# Nanobody variants against lumazine-binding protein

Target, lumazine-binding protein: MNNTRIFVLVFLLAINFAYAQNSGEEMVKRTIDSFFEAFHQQDSMALKETVSKDIVLQTIGKDADGREVVKTDNFSHFLRSIVSIPVTTKFEEKIKSYNIQIDGAMANAWTNYEFWVNDSFSHCGVNSFQLFNDQGTYKIIYLIDTRRKEGCE

Starting nanobody, numbered sequentially along the chain: EVQLVESGGGLVQPGGSLRLSCAASGFDFDVHSMSWVRQAPGKGLEWVATIDSDGSETYYVDSVKGRFTISRDNAKKSLYLQMNSLRAEDTAVYYCARIYPFNHLPGDERFFDHRGQGTLVTVSS

A model of the two together, with the target as the first chain:
Amino acid sequence: MNNTRIFVLVFLLAINFAYAQNSGEEMVKRTIDSFFEAFHQQDSMALKETVSKDIVLQTIGKDADGREVVKTDNFSHFLRSIVSIPVTTKFEEKIKSYNIQIDGAMANAWTNYEFWVNDSFSHCGVNSFQLFNDQGTYKIIYLIDTRRKEGCE
Amino acid sequence: EVQLVESGGGLVQPGGSLRLSCAASGFDFDVHSMSWVRQAPGKGLEWVATIDSDGSETYYVDSVKGRFTISRDNAKKSLYLQMNSLRAEDTAVYYCARIYPFNHLPGDERFFDHRGQGTLVTVSS
């Protein structure tokens, strides 16, 4: 194999690797966008389609002494509470950025967000997602967020 | 249909105590954070206290800290407010409200769903 054939082969392998990475990132983004679309529509069945059976939901908040603590939410309770919101209450999580990493069937995503209610700013923060590629579709297996009213981007 | 029924208000002297109750029905009480909010005569709605869905965290407006205690009994679908060392400025109609779970920031009135008639608390000598 001469030097020209080696350079062409290496170049073609690099192009295929970059394409596979970009395709995976779009699949992850699609799952996240579908989760928030279902959330905004208060569609519990569509929400369940974006997550694993044993999804872990957590939030970092503060206790009464101002100490940061991690709270774990039950996903079935989350679903029931979302569908109970009056349809006249408009709420929207606006994703400001996606930073996605993929290693085979595992992915993570770091998303800056703003949350709005009835066209008024509520809070901002970061969502940290872990995802698993379940036979061609990424499912969210873990989600933790932060929430604040200041220091938003 | 969703119902929130407040009771326990009345006339009390400064320094006195009252215990408010709220009976909830028509929704999954145990998945909602709950709040007490109040409205003084001629004033807007003011947040008083919040308790999370399992009762593990409580939050209070500064003016009532150390005097008021919010509590809940999920088996009875009931919310309570123990009010001690009452002051004239506590005079208001008190409402219980459910909070939607997508916002855990206490005191944000935009997330309060209050539907009851309220219970009047009058603090007067």

Every structure and binding outcome here comes from a prediction, and none is measured.

## Step 1

According to the prediction, R98H, Y100T and F111M together make the binder worse at holding the target. All three lie in CDR3, the nanobody's third binding loop, which loses a positive charge and two large aromatic side chains. Neither the start nor this variant docks convincingly, so contacts cannot explain the loss. The start remains the best design so far.

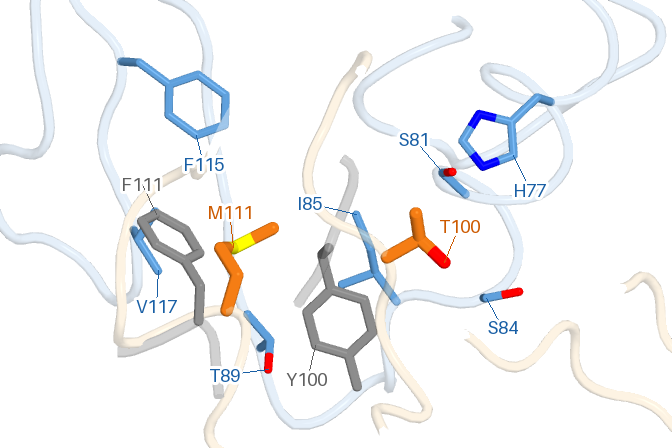
F111M and Y100T, with old side chains in gray, new ones in orange, and target residues including Ile85, Phe115 and Val117 in blue. Dashes in these pictures mark polar contacts in a single prediction; only those that persist from model to model count as bonds in the text.

## Step 2

Under D52I, Y59F and Y100G, predicted affinity for the target goes down. The first two substitutions remove polar groups from CDR2, and the third replaces a CDR3 ring with flexible glycine. The binder's placement is still uncertain, and the three effects cannot be separated. The start is kept.

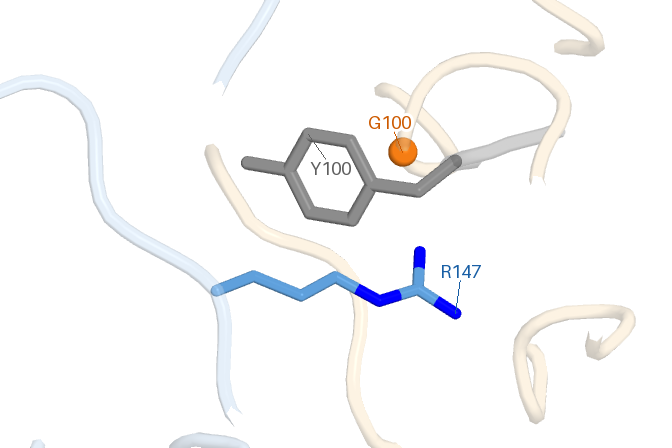
Y100G and target Arg147, with the old binder laid onto the new pose.

## Step 3

The modelled interaction between the target and the Y100R variant suffers. This isolates one CDR3 position: a long, positive side chain serves less well than the starting tyrosine. With no reliable pose for either version, the reason stays open, and the substitution is dropped.

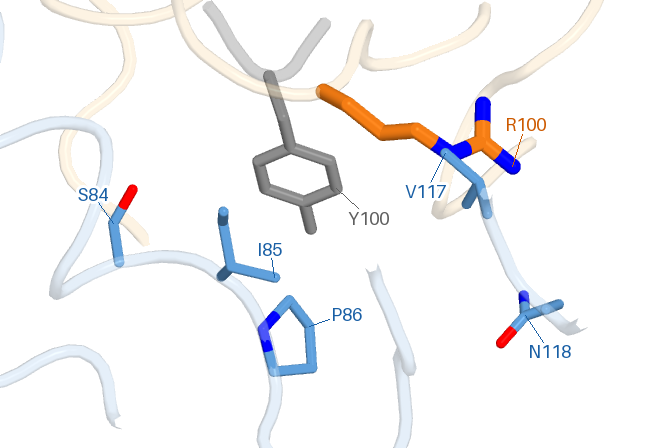
Y100R with target Ser84, Ile85, Pro86 and Val117.

## Step 4

Our model suggests that F102E hinders recognition of the target. A hydrophobic ring in CDR3 becomes a carboxylate, which is costly to bury away from water. That may matter here, but the docking is too doubtful to identify a lost contact. The binder keeps Phe102.

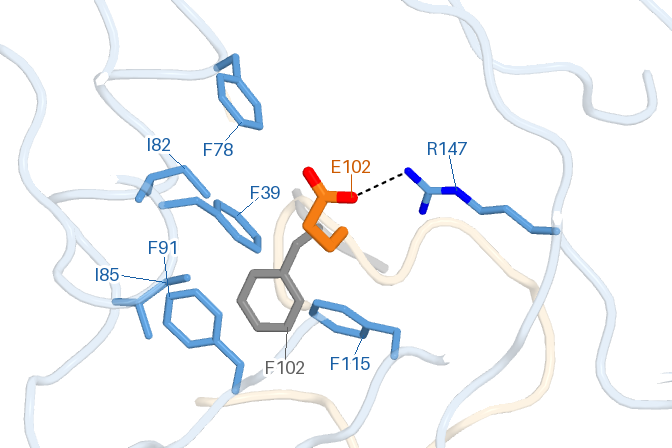
F102E with target Phe39, Phe78, Ile82 and Phe115.

## Step 5

With D52E and Y100R, the binder is predicted to hold the target less well than the start does. The CDR2 substitution lengthens an acidic side chain without changing its charge. Arginine at binder position 100 is already unfavorable alone, and the pairing does not rescue it. No dependable pose emerges, and neither substitution is kept.

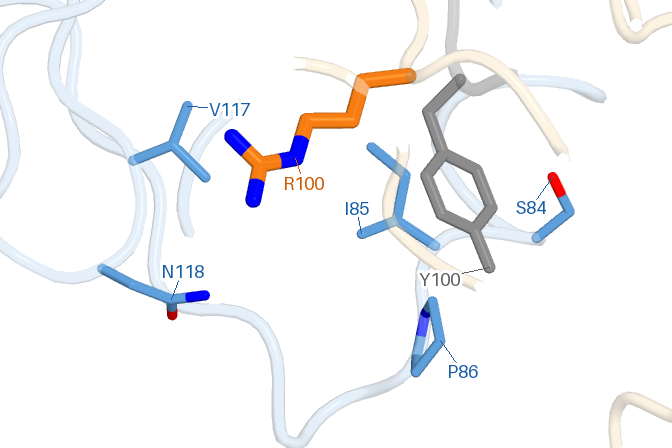
Y100R in the double variant, with target Ile85, Pro86, Val117 and Asn118.

## Step 6

Under V31S, F102I and H104W, computed affinity falls. CDR1 gains a small polar group, while CDR3 loses one ring and enlarges another. No trustworthy contacts are available to apportion the loss, and the start stays in place.

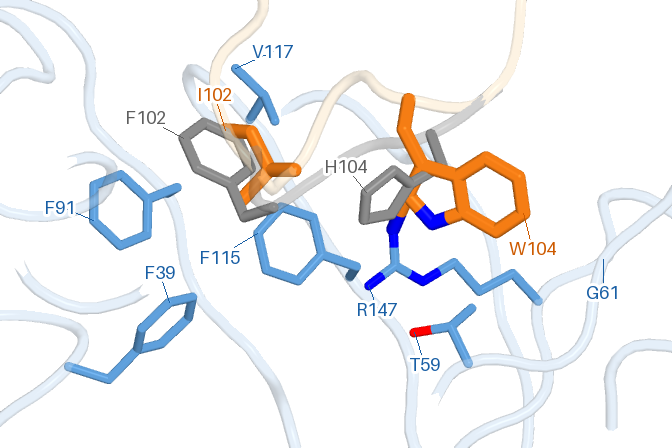
F102I and H104W with target Phe39, Phe91, Phe115 and Arg147.

## Step 7

The predicted interaction between the target and the variant carrying V31S, E57T and R98Q weakens. Each binding loop receives a neutral polar residue, at the expense of a hydrophobic group in CDR1, a negative charge in CDR2 and a positive charge in CDR3. The binding geometry remains unresolved and offers no explanation. All three are set aside.

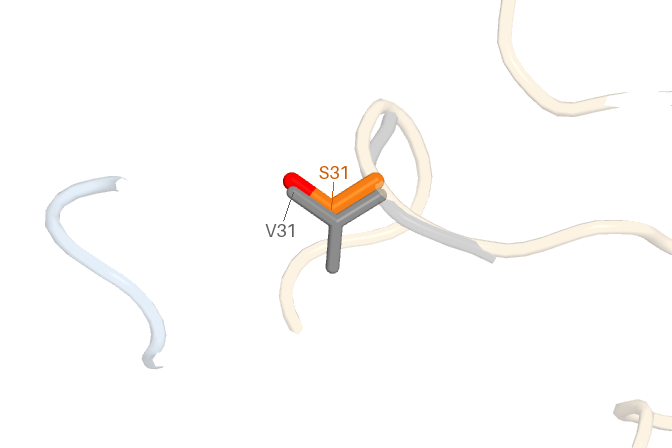
V31S, with the old binder laid onto the new pose and no target residue near enough to draw.

## Step 8

Our model suggests that D28P and Y100L together enhance recognition of the target. The binder now takes a credible pose. Its Pro28, in CDR1, rests against target Arg80 and Ser84, and its Leu100, in CDR3, meets target Ile85.

Proline may steady CDR1 against the target helix, and leucine is a natural partner for a nonpolar isoleucine. Neither is tested alone, so the credit belongs to the pair. This becomes the best design so far.

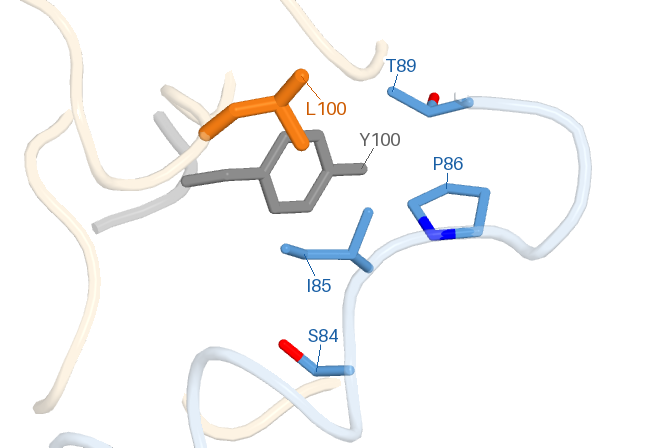
Y100L with target Ser84, Ile85, Pro86 and Thr89.

## Step 9

According to the prediction, H104F makes the binder better at holding the target. In CDR3, Phe104 lies against the same target residues as the histidine it replaces: His123, Arg147, Arg148 and Lys149. A larger, less polar ring plausibly fits better along the hydrocarbon stems of the arginines and lysine.

Elsewhere, binder Leu100 moves from target Ile85 to Pro86, binder Arg110 gains target Val117, and binder His32 loses its packing against target Ser81. H104F is carried forward.

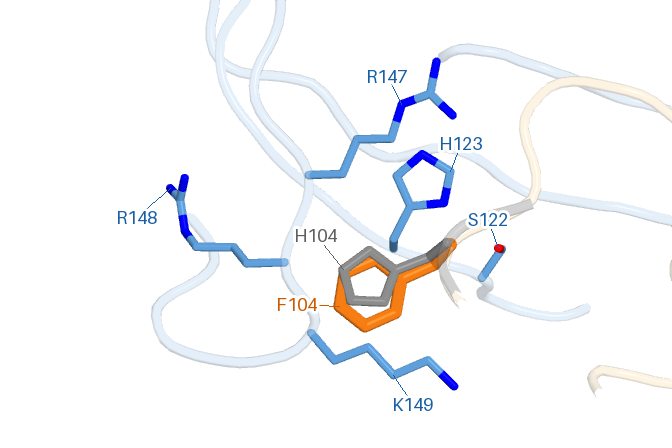
H104F with target His123, Arg147, Arg148 and Lys149.

## Step 10

Under P101N, R110K and D113E, all in CDR3, expected affinity goes down. Binder Pro101 sits against target Ser81 and Ile85, whereas asparagine only grazes target Arg147. Binder Arg110 packs against target Val117 and Ser122 and hydrogen-bonds to Ser120 and the Phe121 backbone; lysine merely brushes the last two. Binder Glu113 loses the aspartate's faint contact with target Pro86.

A new salt bridge from binder Asp108 to target Lys149 apparently cannot offset these losses. The step 9 design is retained.

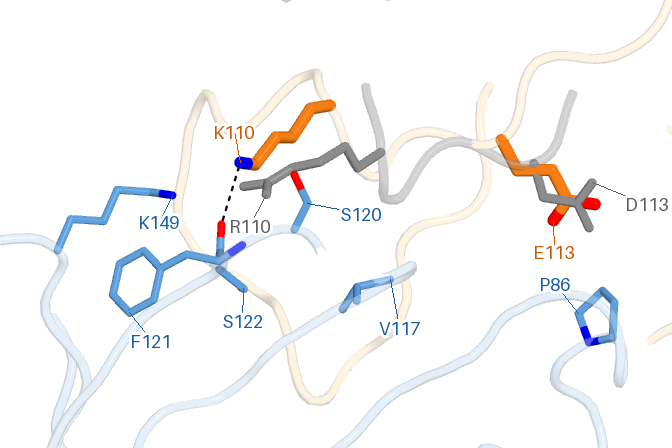
R110K and D113E with target Pro86, Val117, Ser120 and Phe121.

## Step 11

The modelled interaction between the target and the variant with V31L and R110I suffers badly, and the binder can no longer be placed reliably. In the best design so far, Val31 in CDR1 fits against target His77, Arg80 and Ser81, where leucine might crowd the helix. Isoleucine at binder position 110 cannot supply arginine's side-chain hydrogen bonds. Either could contribute, and both are discarded.

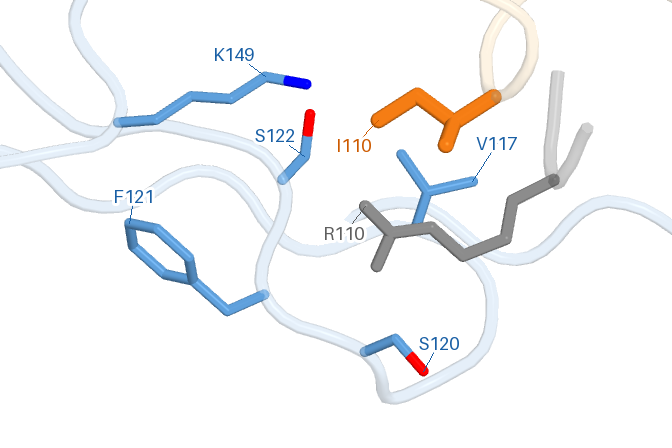
R110I with target Val117, Ser120, Phe121 and Ser122.

## Step 12

Our model suggests that P28F, E57L and F104R together hinder recognition of the target. Binder position 28 shifts from target Ser84 to Arg80, and position 57 from target Asp63 to Lys71. Binder Arg104 gives up the phenylalanine's packing and lies near target Arg147, where the positive charges may repel.

Binder Asp54 gains a salt bridge to target Lys71, but binder Asp30 loses its bridge to target Arg80. No single cause can be assigned, and the step 9 design stands.

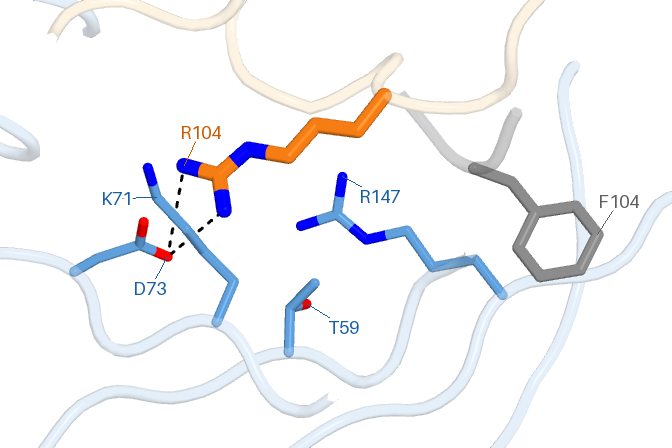
F104R with target Lys71, Asp73 and Arg147, the old binder laid onto the new pose.

## Step 13

F102G is predicted to make the binder far worse at holding the target. In the best design so far, Phe102 reaches a hydrophobic cluster formed by target Phe39, Phe78, Ile82 and Phe115. With glycine, no convincing pose remains. Lost nonpolar packing and a more flexible CDR3 are both likely contributors, so Phe102 stays.

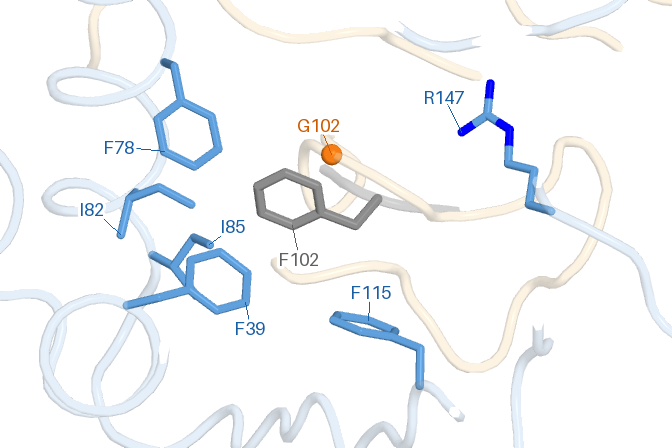
F102G with target Phe39, Phe78, Ile82 and Phe115.

## Step 14

Under P101T, computed affinity drops sharply. Threonine touches target Phe115 in place of the proline's partners, Ser81 and Ile85. The disturbance spreads: binder Arg98 loses its hydrogen bond to the target Ser84 backbone, and binder Leu100 leaves target Thr89, although binder Asn103 finds new contacts. Perhaps threonine gives up proline's restraint on the loop without adding enough packing in return. It is not adopted.

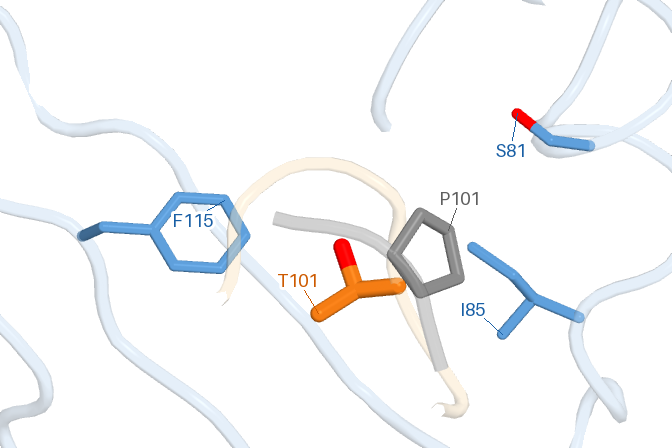
P101T with target Ser81, Ile85 and Phe115.

## Step 15

The predicted interaction between the target and the variant with P101F, F104R and R110Q benefits. Binder Phe101 keeps the proline's contact with target Ile85 and extends across Thr89, Phe91, Phe115 and Val117, a mostly nonpolar patch suited to a broad ring. Binder Arg104 leaves the phenylalanine's site, lies along target Lys71 and forms a salt bridge with target Asp73, a more suitable partner than its positive neighbor in step 12.

Binder Gln110 makes fewer contacts than arginine, but keeps the hydrogen bond to the target Phe121 backbone and removes a like charge near target Lys149. Meanwhile, binder Phe102 loses target Phe39 and Ile82. The gain belongs to the three substitutions jointly, and all enter the best design so far.

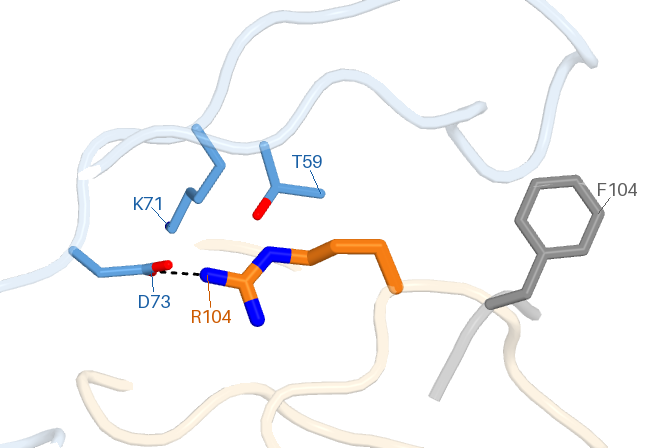
F104R with target Thr59, Lys71 and Asp73, the old binder laid onto the new pose.

## Step 16

Our model suggests that Y59R and R98E severely hinder recognition of the target. Beforehand, Tyr59 in CDR2 rests on target Asp63 and Ala64, and Arg98 in CDR3 hydrogen-bonds to the side chain and backbone of target Ser84. Glutamate reverses the charge and cannot donate hydrogen bonds as arginine does, though losing the tyrosine ring may also matter. The variant has no dependable pose, and the step 15 design is kept.

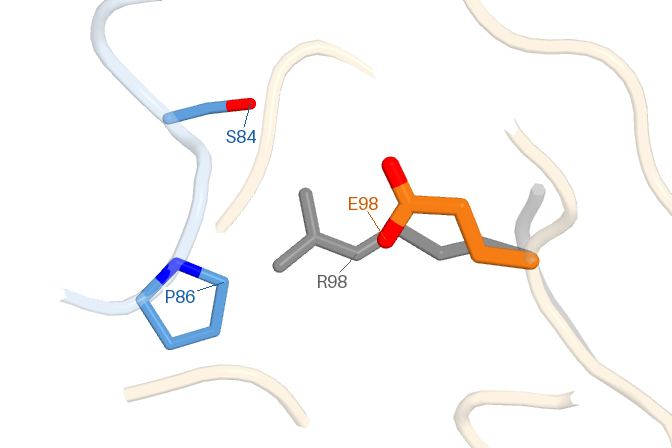
R98E with target Ser84 and Pro86, the variant laid onto the earlier design's pose.

## Step 17

According to the prediction, F101V makes the binder much worse at holding the target. Valine makes no lasting contact where phenylalanine spans the patch around target Phe91 and Phe115, and binder Ser56 loses its hydrogen bond to target Lys71. This single substitution suggests that hydrophobicity is not enough here without reach. Phe101 is retained.

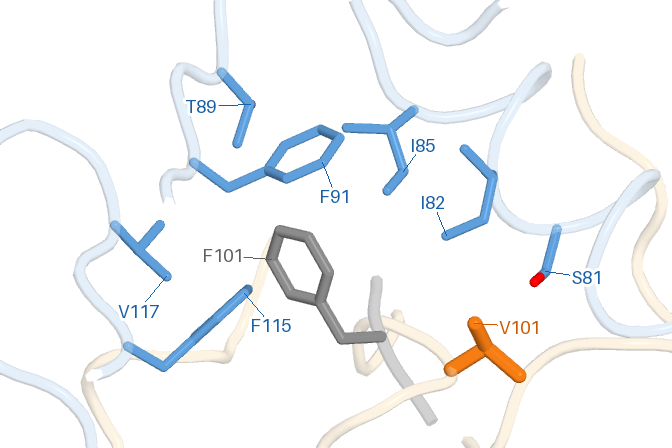
F101V with target Ile85, Thr89, Phe91, Phe115 and Val117.

## Step 18

Under E57L and F101P, predicted affinity falls steeply. Binder Glu57 has no stable partner, and leucine only skims target Lys62, Asp63, Val69 and Lys71. Binder Pro101 contacts target Ser81, Ile82 and Ile85 but misses Phe91 and Phe115. Binder Leu100 picks up target Ile85 and Val117, apparently without compensating. The loss is consistent with a need for the ring in this design, although E57L may share the blame. Neither is kept.

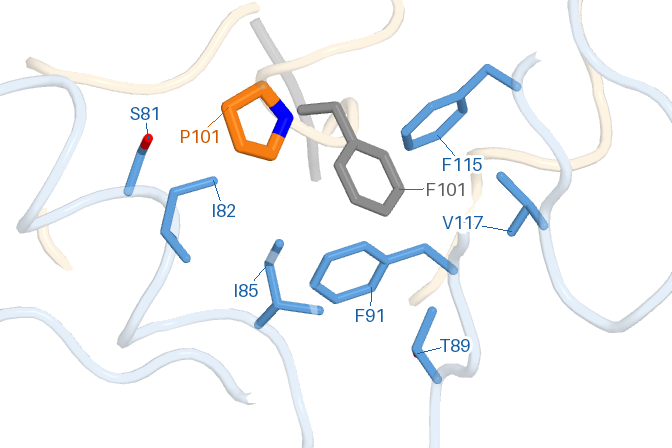
F101P with target Ser81, Ile82, Ile85, Phe91 and Phe115.

## The resulting design

The best design overall is that of step 15, which is predicted to bind far better than the start, with moderate confidence in its modelled interface. It differs from the start by D28P, Y100L, P101F, H104R and R110Q.

Final sequence: EVQLVESGGGLVQPGGSLRLSCAASGFPFDVHSMSWVRQAPGKGLEWVATIDSDGSETYYVDSVKGRFTISRDNAKKSLYLQMNSLRAEDTAVYYCARILFFNRLPGDEQFFDHRGQGTLVTVSS

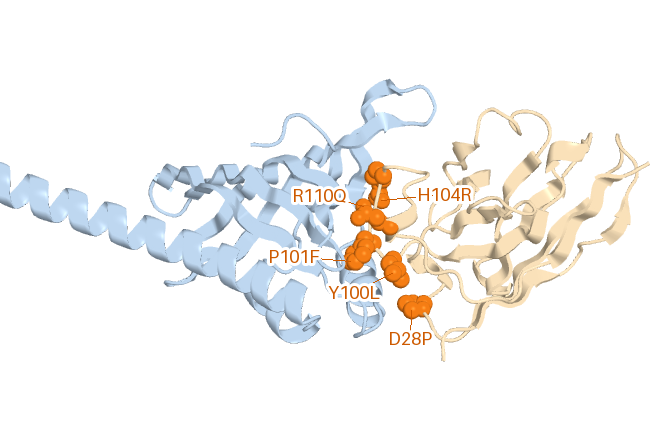
The whole final complex, with the target in pale blue, the binder in pale orange and side chains that differ from the start as orange spheres.

## What the target wants

The predictions favor a large aromatic side chain at binder position 101, covering target Ile85, Phe91, Phe115 and Val117. They also favor keeping binder Phe102, although its final contact is a backbone hydrogen bond to target Arg147, and its replacements are tested only in earlier designs.

Along the target helix, the favored binder has compact nonpolar Pro28 and Val31, an acidic Asp30 facing target Arg80, and His32 and Arg98 hydrogen-bonding to target Ser84. Binder Pro28 and Leu100 improve the prediction as a pair, but the leucine's final role is unclear.

Polar partners complete the interface. Binder Asp52 and Ser56 engage target Lys71, binder Arg104 pairs with target Asp73, binder Asp108 pairs with target Lys149, and binder Gln110 hydrogen-bonds to the target Phe121 backbone. The binder's Tyr59 and Phe111 add aromatic packing.

The predictions disfavor small or polar replacements at binder position 101, removal of the ring at 102, and arginine at 100. More tentatively, since the evidence comes from combined substitutions, they argue against replacing Arg98 or Val31, giving up hydrogen bonding at 110, or placing a positive charge beside target Arg147.